# Tuning a minibinder against a Streptomyces protein

The target is an antibiotic biosynthesis protein from an unclassified Streptomyces, possibly a single domain of it. The binder has 71 residues.

Target sequence: MRTDGVTADRLGLRLCDDLSFDAWHSVGHRIIDVSESSAWWIGDWIIFGQQCYRTRYRDAIAGTQLDYQTLRNYAWVARKFDIARRRAELTFQHHMEVAALPPVEQDHWLDFAIKFGWSRNELRKQIKAAGESPEGTESQPDPEAYQLRLVLSQDRIRRWRAAARRQNLDLADWIANAVDKAAS

Starting binder: SPASAFDLMTTEELRAFRIALGFPPDGPNPPIDDDPNELNHDRMQRLLSEEAYERWLRTIAEEELGIEYVP

Co-folded model of the target and the binder:
């Protein structure tokens, strides 16, 4: 059971221009029914169907195990990122976190997430923090507490984590101990 | 109250955890907080080594979907 004219990689799905509706329909249902399928592959499949089959694609996606809104969300994210702009180092959900932003901001946040090894949850937290705390003005949330935010290169993070492991400390504890020693 | 499970684990516990999941023992720490809304595909990308992830994708594409995989 093979479908010619469809290729996959870690960044997306490519479909040939003359792919028949029946081949497109059959492969898409297989992709959606396999729970391990990439959201990039599902999104790219939907975009192709919308472009090549107009209204027929809507009936083809009916009755899949994913609801219509989920399929639309995957297509929306995939449409925001041409394959050349998708970061192989990051997950689909990293891209989803920035999909509503302008392209320049998308690229900046994704590049930061790669540089600092952020999970998608960390990326989301950083975007929220930037939108609520304008650059150039700092306020302490509590006089008895102080938050310190560090922007570290991947090389520095790796070196500091390695040092923390040598001392049997997690990274946060290692940083605190190092600063305490310097302050004594 | 603890900040995250990562903050509560020693370096040796994290090493053992990575080994149990099939990761390099001295490699980057995986995110410890699993999001119940994390997509399965994204979780596999996060947990597997780069080579294992490519092999996993190839297996899905070629064996389960019947389409060509291009690395």
């Amino acid at each position: 059971m093979r479908t010619d004219g469809v290729t996959a990689d870690r960044l997306g799905l490519r479909l040939c221009d003359d792919l028949s509706f029946d081949a497109w329909h059959s492969v898409g249902h297989r992709i959606i029914d396999v729970s391990e399928s990439s959201a990039w592959w599902i999104g790219d499949w939907i975009i192709f169907g919308q472009q090549c089959y107009r209204t027929r694609y809507r009936d083809a996606i009916a009755g899949t195990q994913l609801d219509y809104q989920t399929l639309r969300n995957y297509a929306w994210v995939a449409r925001k990122f041409d394959i050349a702009r998708r970061r192989a180092e990051l997950t689909f959900q990293h891209h989803m976190e920035v999909a509503a932003l302008p392209p320049v901001e998308q690229d900046h946040w994704l590049d930061f997430a790669i540089k600092f090894g952020w999970s998608r949850n960390e990326l989301r937290k950083q975007i929220k923090a930037a939108g609520e705390s304008p650059e150039g003005t700092e306020s302490q949330p509590d006089p008895e507490a102080y938050q310190l935010r560090l922007v570290l290169s991947q090389d520095r993070i790796r070196r500091w984590r390695a040092a923390a492991r040598r001392q049997n400390l997690d990274l946060a504890d290692w940083i605190a101990n190092a600063v305490d020693k310097a302050a004594s | 109250s603890p900040a995250s499970a990562f903050d509560l684990m020693t370096t040796e516990e994290l090493r053992a955890f990575r080994i149990a999941l099939g990761f390099p023992p001295d490699g980057p720490n995986p995110p410890i907080d699993d999001d119940p809304n994390e997509l399965n595909h994204d979780r596999m990308q996060r947990l597997l080594s780069e080579e294992a992830y490519e092999r996993w994708l190839r297996t899905i594409a070629e064996e389960e979907l019947g389409i060509e995989y291009v690395p």

The binder's loop residue Asp35 forms a salt bridge with target Arg120, while binder Leu39 and Asp42 sit against target Phe92 and Gln93. The binder's fourth helix lies along target Arg10 and Trp41, and its tail pairs with the target strand around Ala8.

All structures and binding effects here are computed, and none is measured. Each mutant is compared with the parent sequence, the best design up to that point.

## D35A, D42E, Y53F and L65M

Could these four substitutions boost binding? No, they likely reduce it sharply, and no reliable complex emerges. In the parent, Asp35 pairs with target Arg120, and Asp42 in helix 3 hydrogen-bonds to target Thr91. In helix 4, Tyr53 rests on target Arg10, and Leu65 on target Arg30, Ile31, Val34 and Trp41. With so much altered, no single substitution can be blamed.

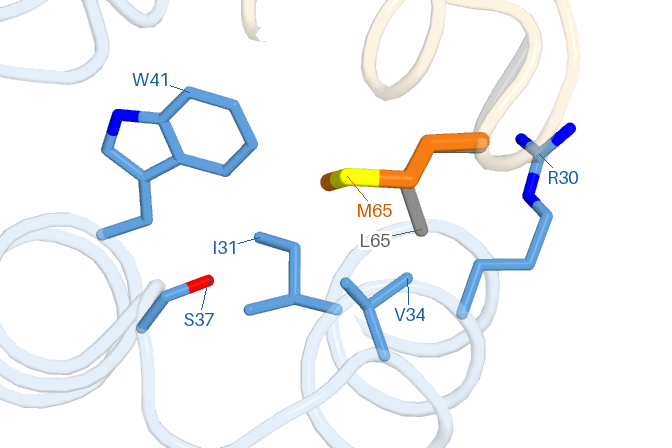
L65M beside target Arg30, Ile31, Val34, Ser37 and Trp41, with the old side chain gray, the new one orange and the target blue. The close-ups each come from a single predicted structure, whose polar contacts are dashed; the description keeps to bonds found in a majority of the models.

## M9I and E54L

Is this mutant likely to gain or lose affinity? It is likely to lose a great deal. Binder loop position 9 stays off the target either way. In helix 4, Leu54 still touches target Arg10 but cannot keep glutamate's salt bridge, a plausible cost. Binder Tyr53 also leaves that arginine, and Asp42 loses its hydrogen bond to target Thr91.

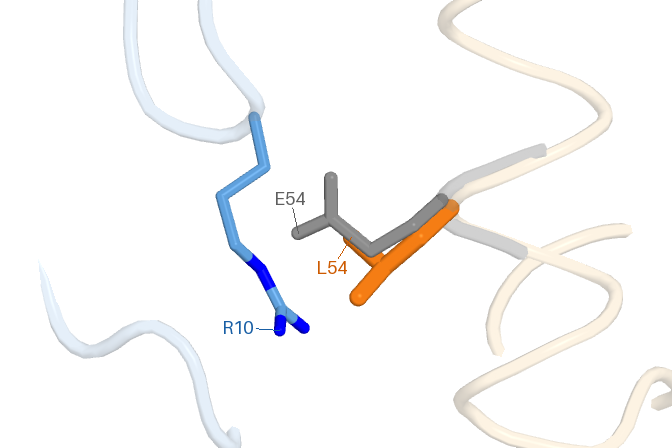
E54L beside target Arg10.

## D26L

In what direction, if any, would D26L move binding? Steeply downward, by prediction, with no dependable placement of the binder. Asp26 lies in a binder loop without a lasting target contact, so the interface offers no explanation. Perhaps the loop needs a polar residue to hold its shape.

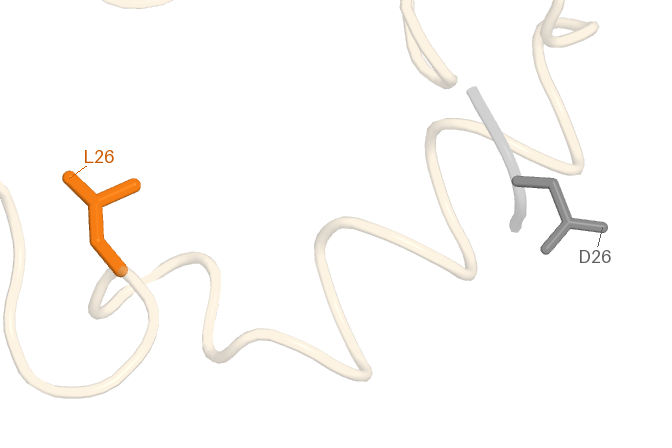
D26L laid onto the parent's pose, with no target residue close enough to draw.

## D7L and I60R

Could this pair strengthen binding? No, it likely weakens it greatly, leaving the binder's position uncertain. Asp7 in helix 1 has no regular target partner, whereas Ile60 in helix 4 nestles against target Glu36 and Trp41. A long, charged arginine may fit poorly where a compact hydrocarbon meets the tryptophan ring, though D7L could contribute.

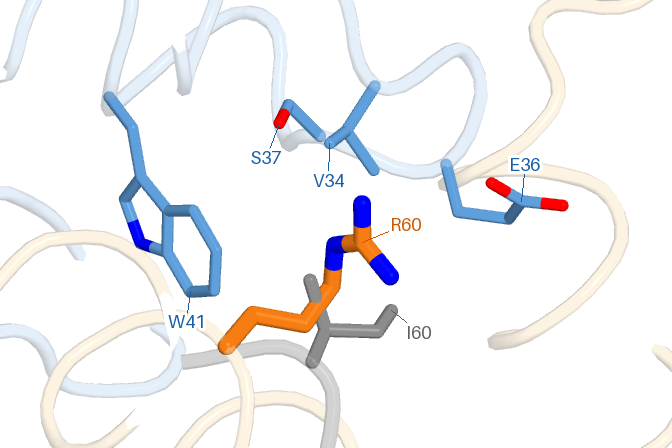
I60R laid onto the parent's pose, near target Val34, Glu36, Ser37 and Trp41.

## D35N and L65A

Would affinity rise or fall with these two? It is predicted to fall far, with no trustworthy complex. Asparagine keeps the size of binder Asp35 but lacks the charge that attracts target Arg120. Alanine removes most of the binder side chain covering target Ile31, Val34 and Trp41. Either loss could matter.

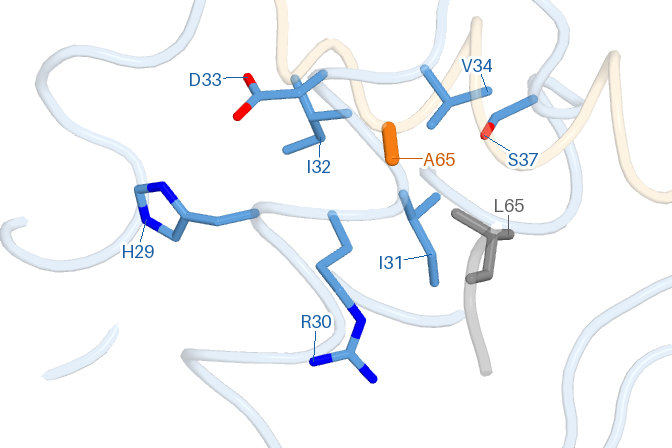
L65A laid onto the parent's pose, near target His29 through Val34 and Ser37.

## D35Q and G66Y

Which way would this pair move binding? Far downward in the model, which settles on no clear arrangement. Glutamine also neutralizes the binder's partner for target Arg120. Binder Gly66, just past helix 4, makes a backbone hydrogen bond with target Thr3, and bulky tyrosine may not adopt the same turn.

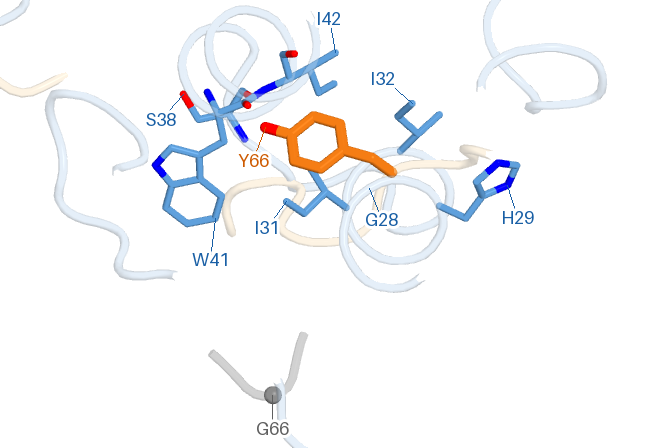
G66Y laid onto the parent's pose, near target residues including Ile31, Ser38 and Trp41.

## D35P

Could D35P improve binding? No, a large drop is predicted, and the binder cannot be placed with confidence. This mutant isolates position 35. Proline both removes the charge facing target Arg120 and stiffens the loop, but the lost charge is what every replacement here shares.

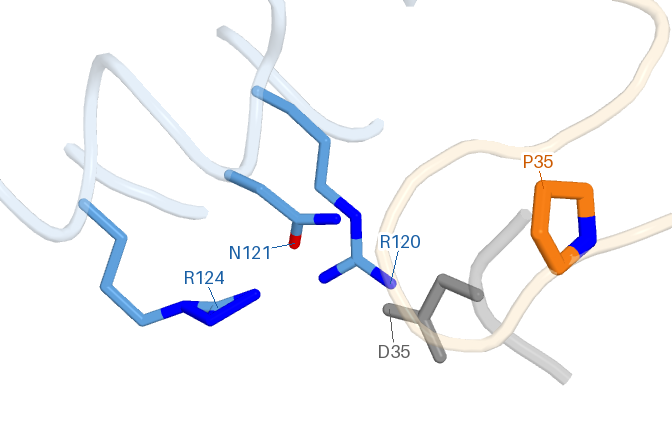
D35P laid onto the parent's pose, near target Arg120, Asn121 and Arg124.

## D35Y and D42V

Is affinity likely to be gained or lost here? Much is likely lost, and the complex is again poorly defined. Tyrosine cannot form a salt bridge with target Arg120. Valine cannot reproduce the hydrogen bonds from binder Asp42 to target Thr91 and the backbone of Phe92 and Gln93. The two effects cannot be separated.

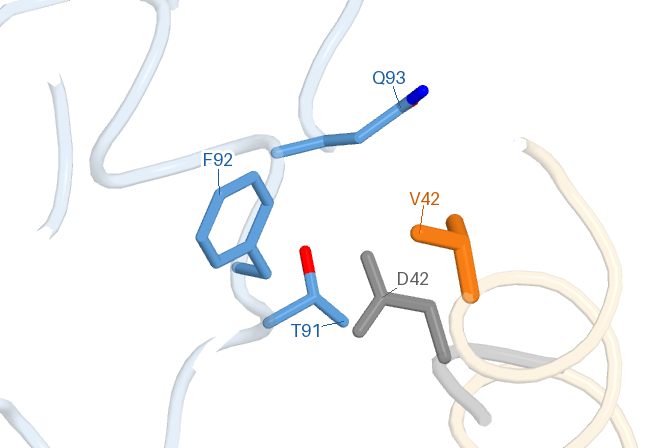
D42V beside target Thr91, Phe92 and Gln93.

## E38M

Where would E38M take binding? Well downward, according to the prediction. Binder loop residue Glu38 only grazes target Gln93 and Arg120, and methionine grazes just Gln93. The binder shifts, bringing its Tyr69 against target Trp41 and breaking the hydrogen bond from its Asp42 to target Thr91. The negative charge near Arg120 may help position the loop.

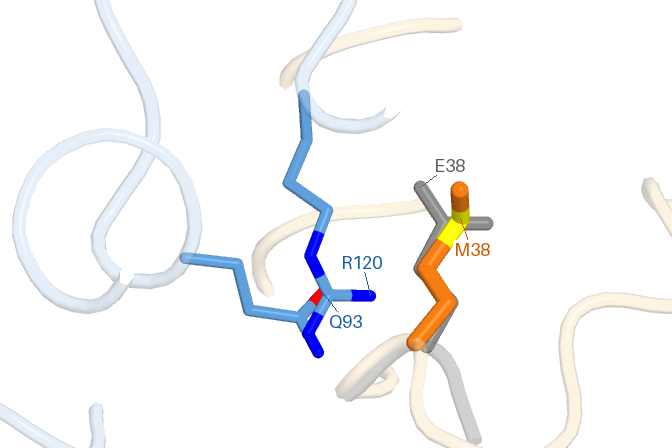
E38M beside target Gln93 and Arg120.

## D35N and D42A

Could these substitutions tighten binding? No, they likely loosen it severely, and no convincing complex forms. The binder gives up both the charge facing target Arg120 and the carboxylate that bonds to target Thr91, Phe92 and Gln93. Neither replacement can supply the same chemistry.

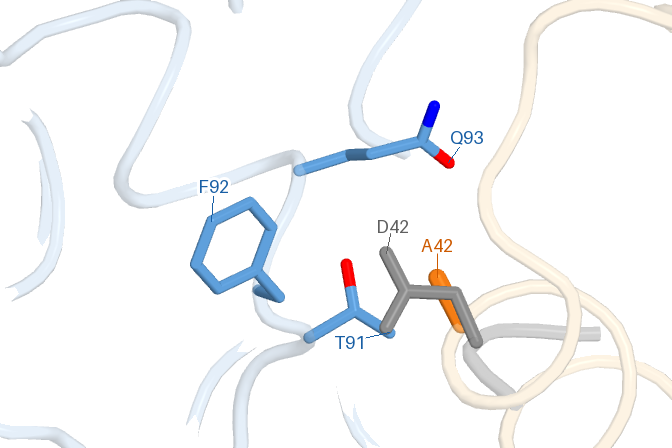
D42A laid onto the parent's pose, near target Thr91, Phe92 and Gln93.

## A20S and F23Y

Does this mutant stand to gain or lose affinity? It is likely to gain. Neither original residue holds a steady target contact, and each substitution adds a hydroxyl. Ser20 in binder helix 2 now hydrogen-bonds to target Arg166, while Tyr23 in the following loop brushes target Lys181. The serine bond is the more obvious explanation, though it is not tested alone. Both substitutions join the parent sequence.

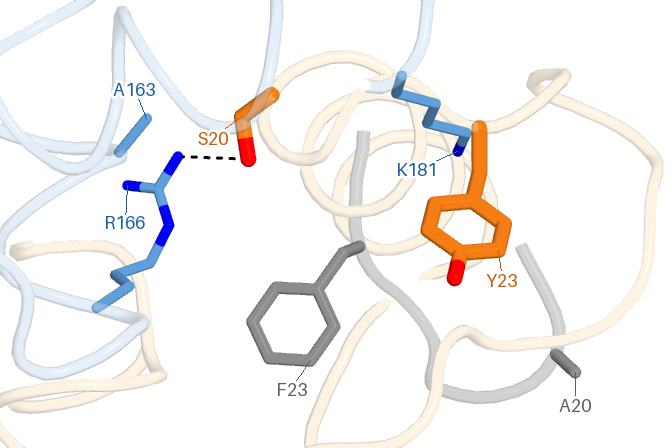
A20S and F23Y near target Ala163, Arg166 and Lys181, with the old binder laid onto the new pose.

## L21M, Y23I, E38S and E68Q

In what direction would these four move binding? Sharply downward, by prediction, with the binding arrangement unresolved. In the parent, Leu21 of helix 2 leans on target Gln167, and loop residues Tyr23 and Glu38 touch the target lightly. Tail residue Glu68 rests on target Thr7 and pairs with the Ala8 backbone. Losing the charge at binder position 38 echoes E38M, but any of the four could be responsible.

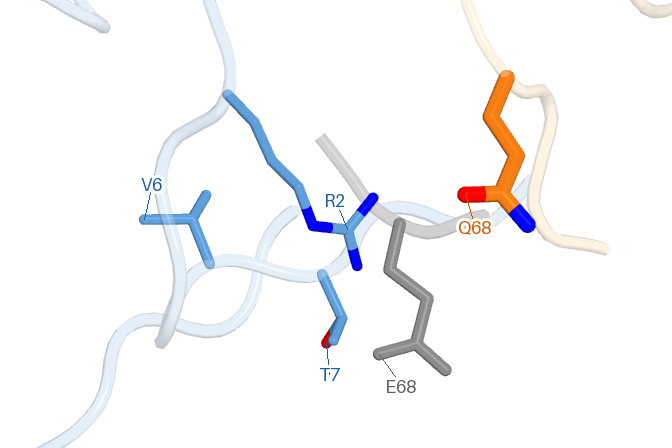
E68Q laid onto the parent's pose, near target Arg2, Val6 and Thr7.

## A5V

Could A5V boost binding? Yes, it likely does. Position 5 in binder helix 1 makes no steady target contact with either side chain, so the effect appears indirect. Elsewhere, binder Leu47 settles against target Arg166, and binder His41 loses a hydrogen bond to the backbone of target Ala39. The contacts do not clearly explain the gain. Val5 is carried forward.

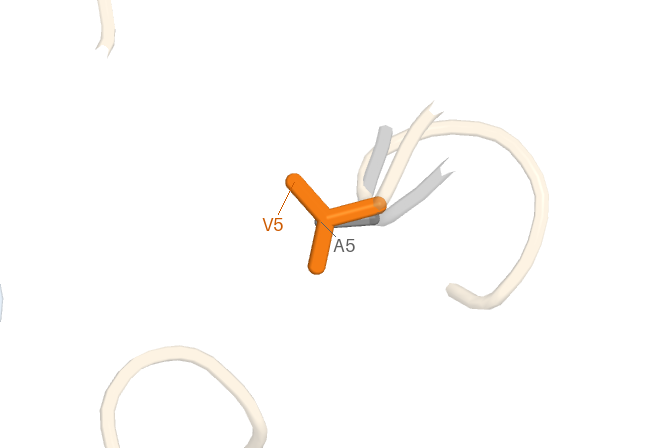
A5V, with no target residue close enough to draw.

## D33R, N37D, N40P and E64V

Is this mutant likely to gain or lose affinity? A gain is predicted. Binder loop position 33, previously unengaged, now lays its arginine against target Leu169 and bonds through its backbone to Gln167. Binder Asp37 keeps the backbone bond that asparagine made to target Gln93.

At the start of binder helix 3, Pro40 rests on target Ser35, where asparagine only skimmed Glu36. In helix 4, Val64 keeps the contact with target Val34 and removes a negative charge that, in the starting design, lay near target Glu36. Binder Leu21 also reaches target Ala163 and Arg166, and binder Asp35 bonds to target Asn121, although some other packing is lost. The credit belongs to the group, and all four enter the parent sequence.

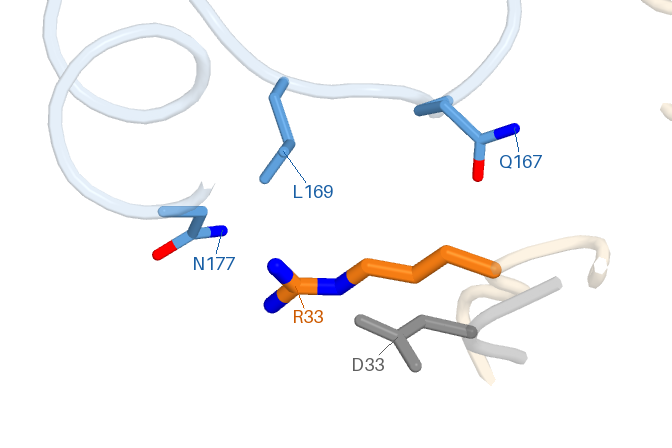
D33R beside target Gln167, Leu169 and Asn177.

## Y23E and D37A

Which way would this pair shift binding? Strongly downward, in the model. Binder Glu23 makes no lasting contact, despite the target Lys181 that tyrosine brushed. Binder Ala37 preserves the backbone bond to target Gln93. Meanwhile binder Phe17 and Leu21 lose their packing on target Arg166, suggesting that helix 2 sits less well, though either substitution could cause this.

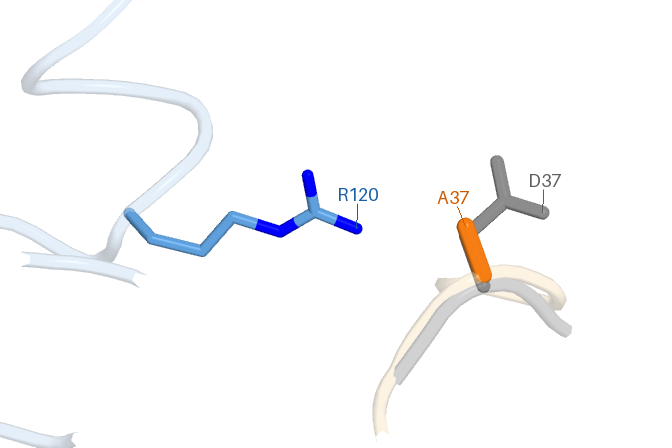
D37A beside target Arg120.

## D42G

Could D42G raise affinity? No, it likely lowers it greatly. Without a side chain, binder position 42 loses its hydrogen bonds and packing across target Thr91, Phe92 and Gln93, keeping only a faint touch on Gln93. Neighboring binder His41 loses its bonds to the backbone of target Glu36 and Ser38. Since glutamate, valine and alanine also appear only in much weaker predictions, aspartate's short reach and charge together seem to suit this site.

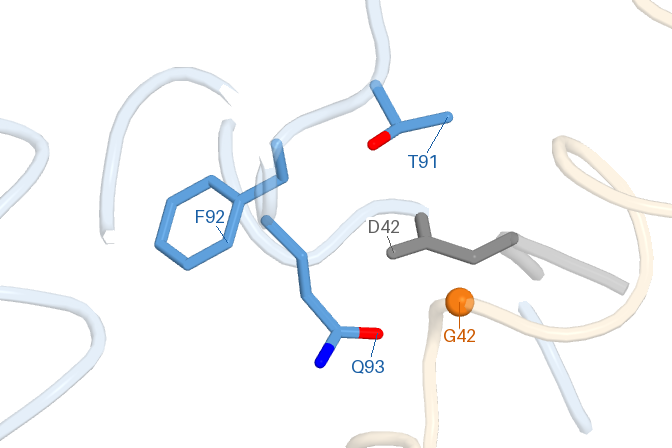
D42G beside target Thr91, Phe92 and Gln93.

## What the target wants

The best design carries A5V, A20S, F23Y, D33R, N37D, N40P and E64V. It is predicted to bind far better than the start, with a confidently modelled interface.

Final binder: SPASVFDLMTTEELRAFRISLGYPPDGPNPPIRDDPDELPHDRMQRLLSEEAYERWLRTIAEEVLGIEYVP

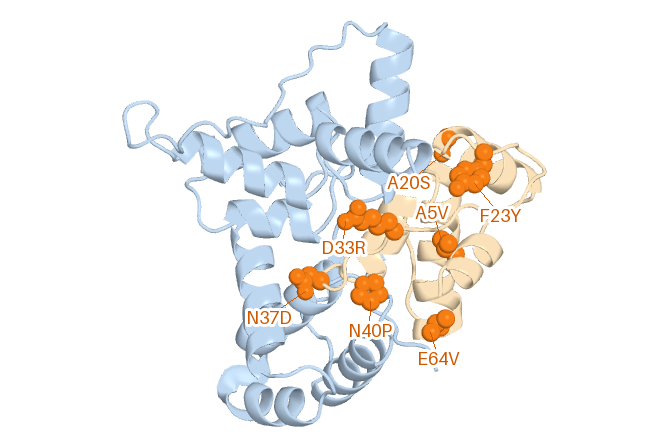
The final complex, with the target pale blue, the binder pale orange and side chains that differ from the start as orange spheres.

The predictions favor aspartate at binder position 35, facing target Arg120, and at 42, bonding to target Thr91, Phe92 and Gln93. Each has a single substitution supporting it. Evidence from combined substitutions also favors an acid at binder position 54 for target Arg10, and branched hydrophobic residues at 60 and 65 against target Trp41.

Around target Arg166 to Leu169, the favored design offers a small hydrogen-bonding Ser20, a hydrophobic Leu21 and a long Arg33. It also retains Leu39 against target Tyr74 and Phe92, and a tail from Gly66 to Val70 that pairs with the target's backbone.

The predictions argue against stripping the acidic anchors, or trading binder Asp26 or Glu38 for hydrophobic residues. A position with little or no target contact is not necessarily free to change.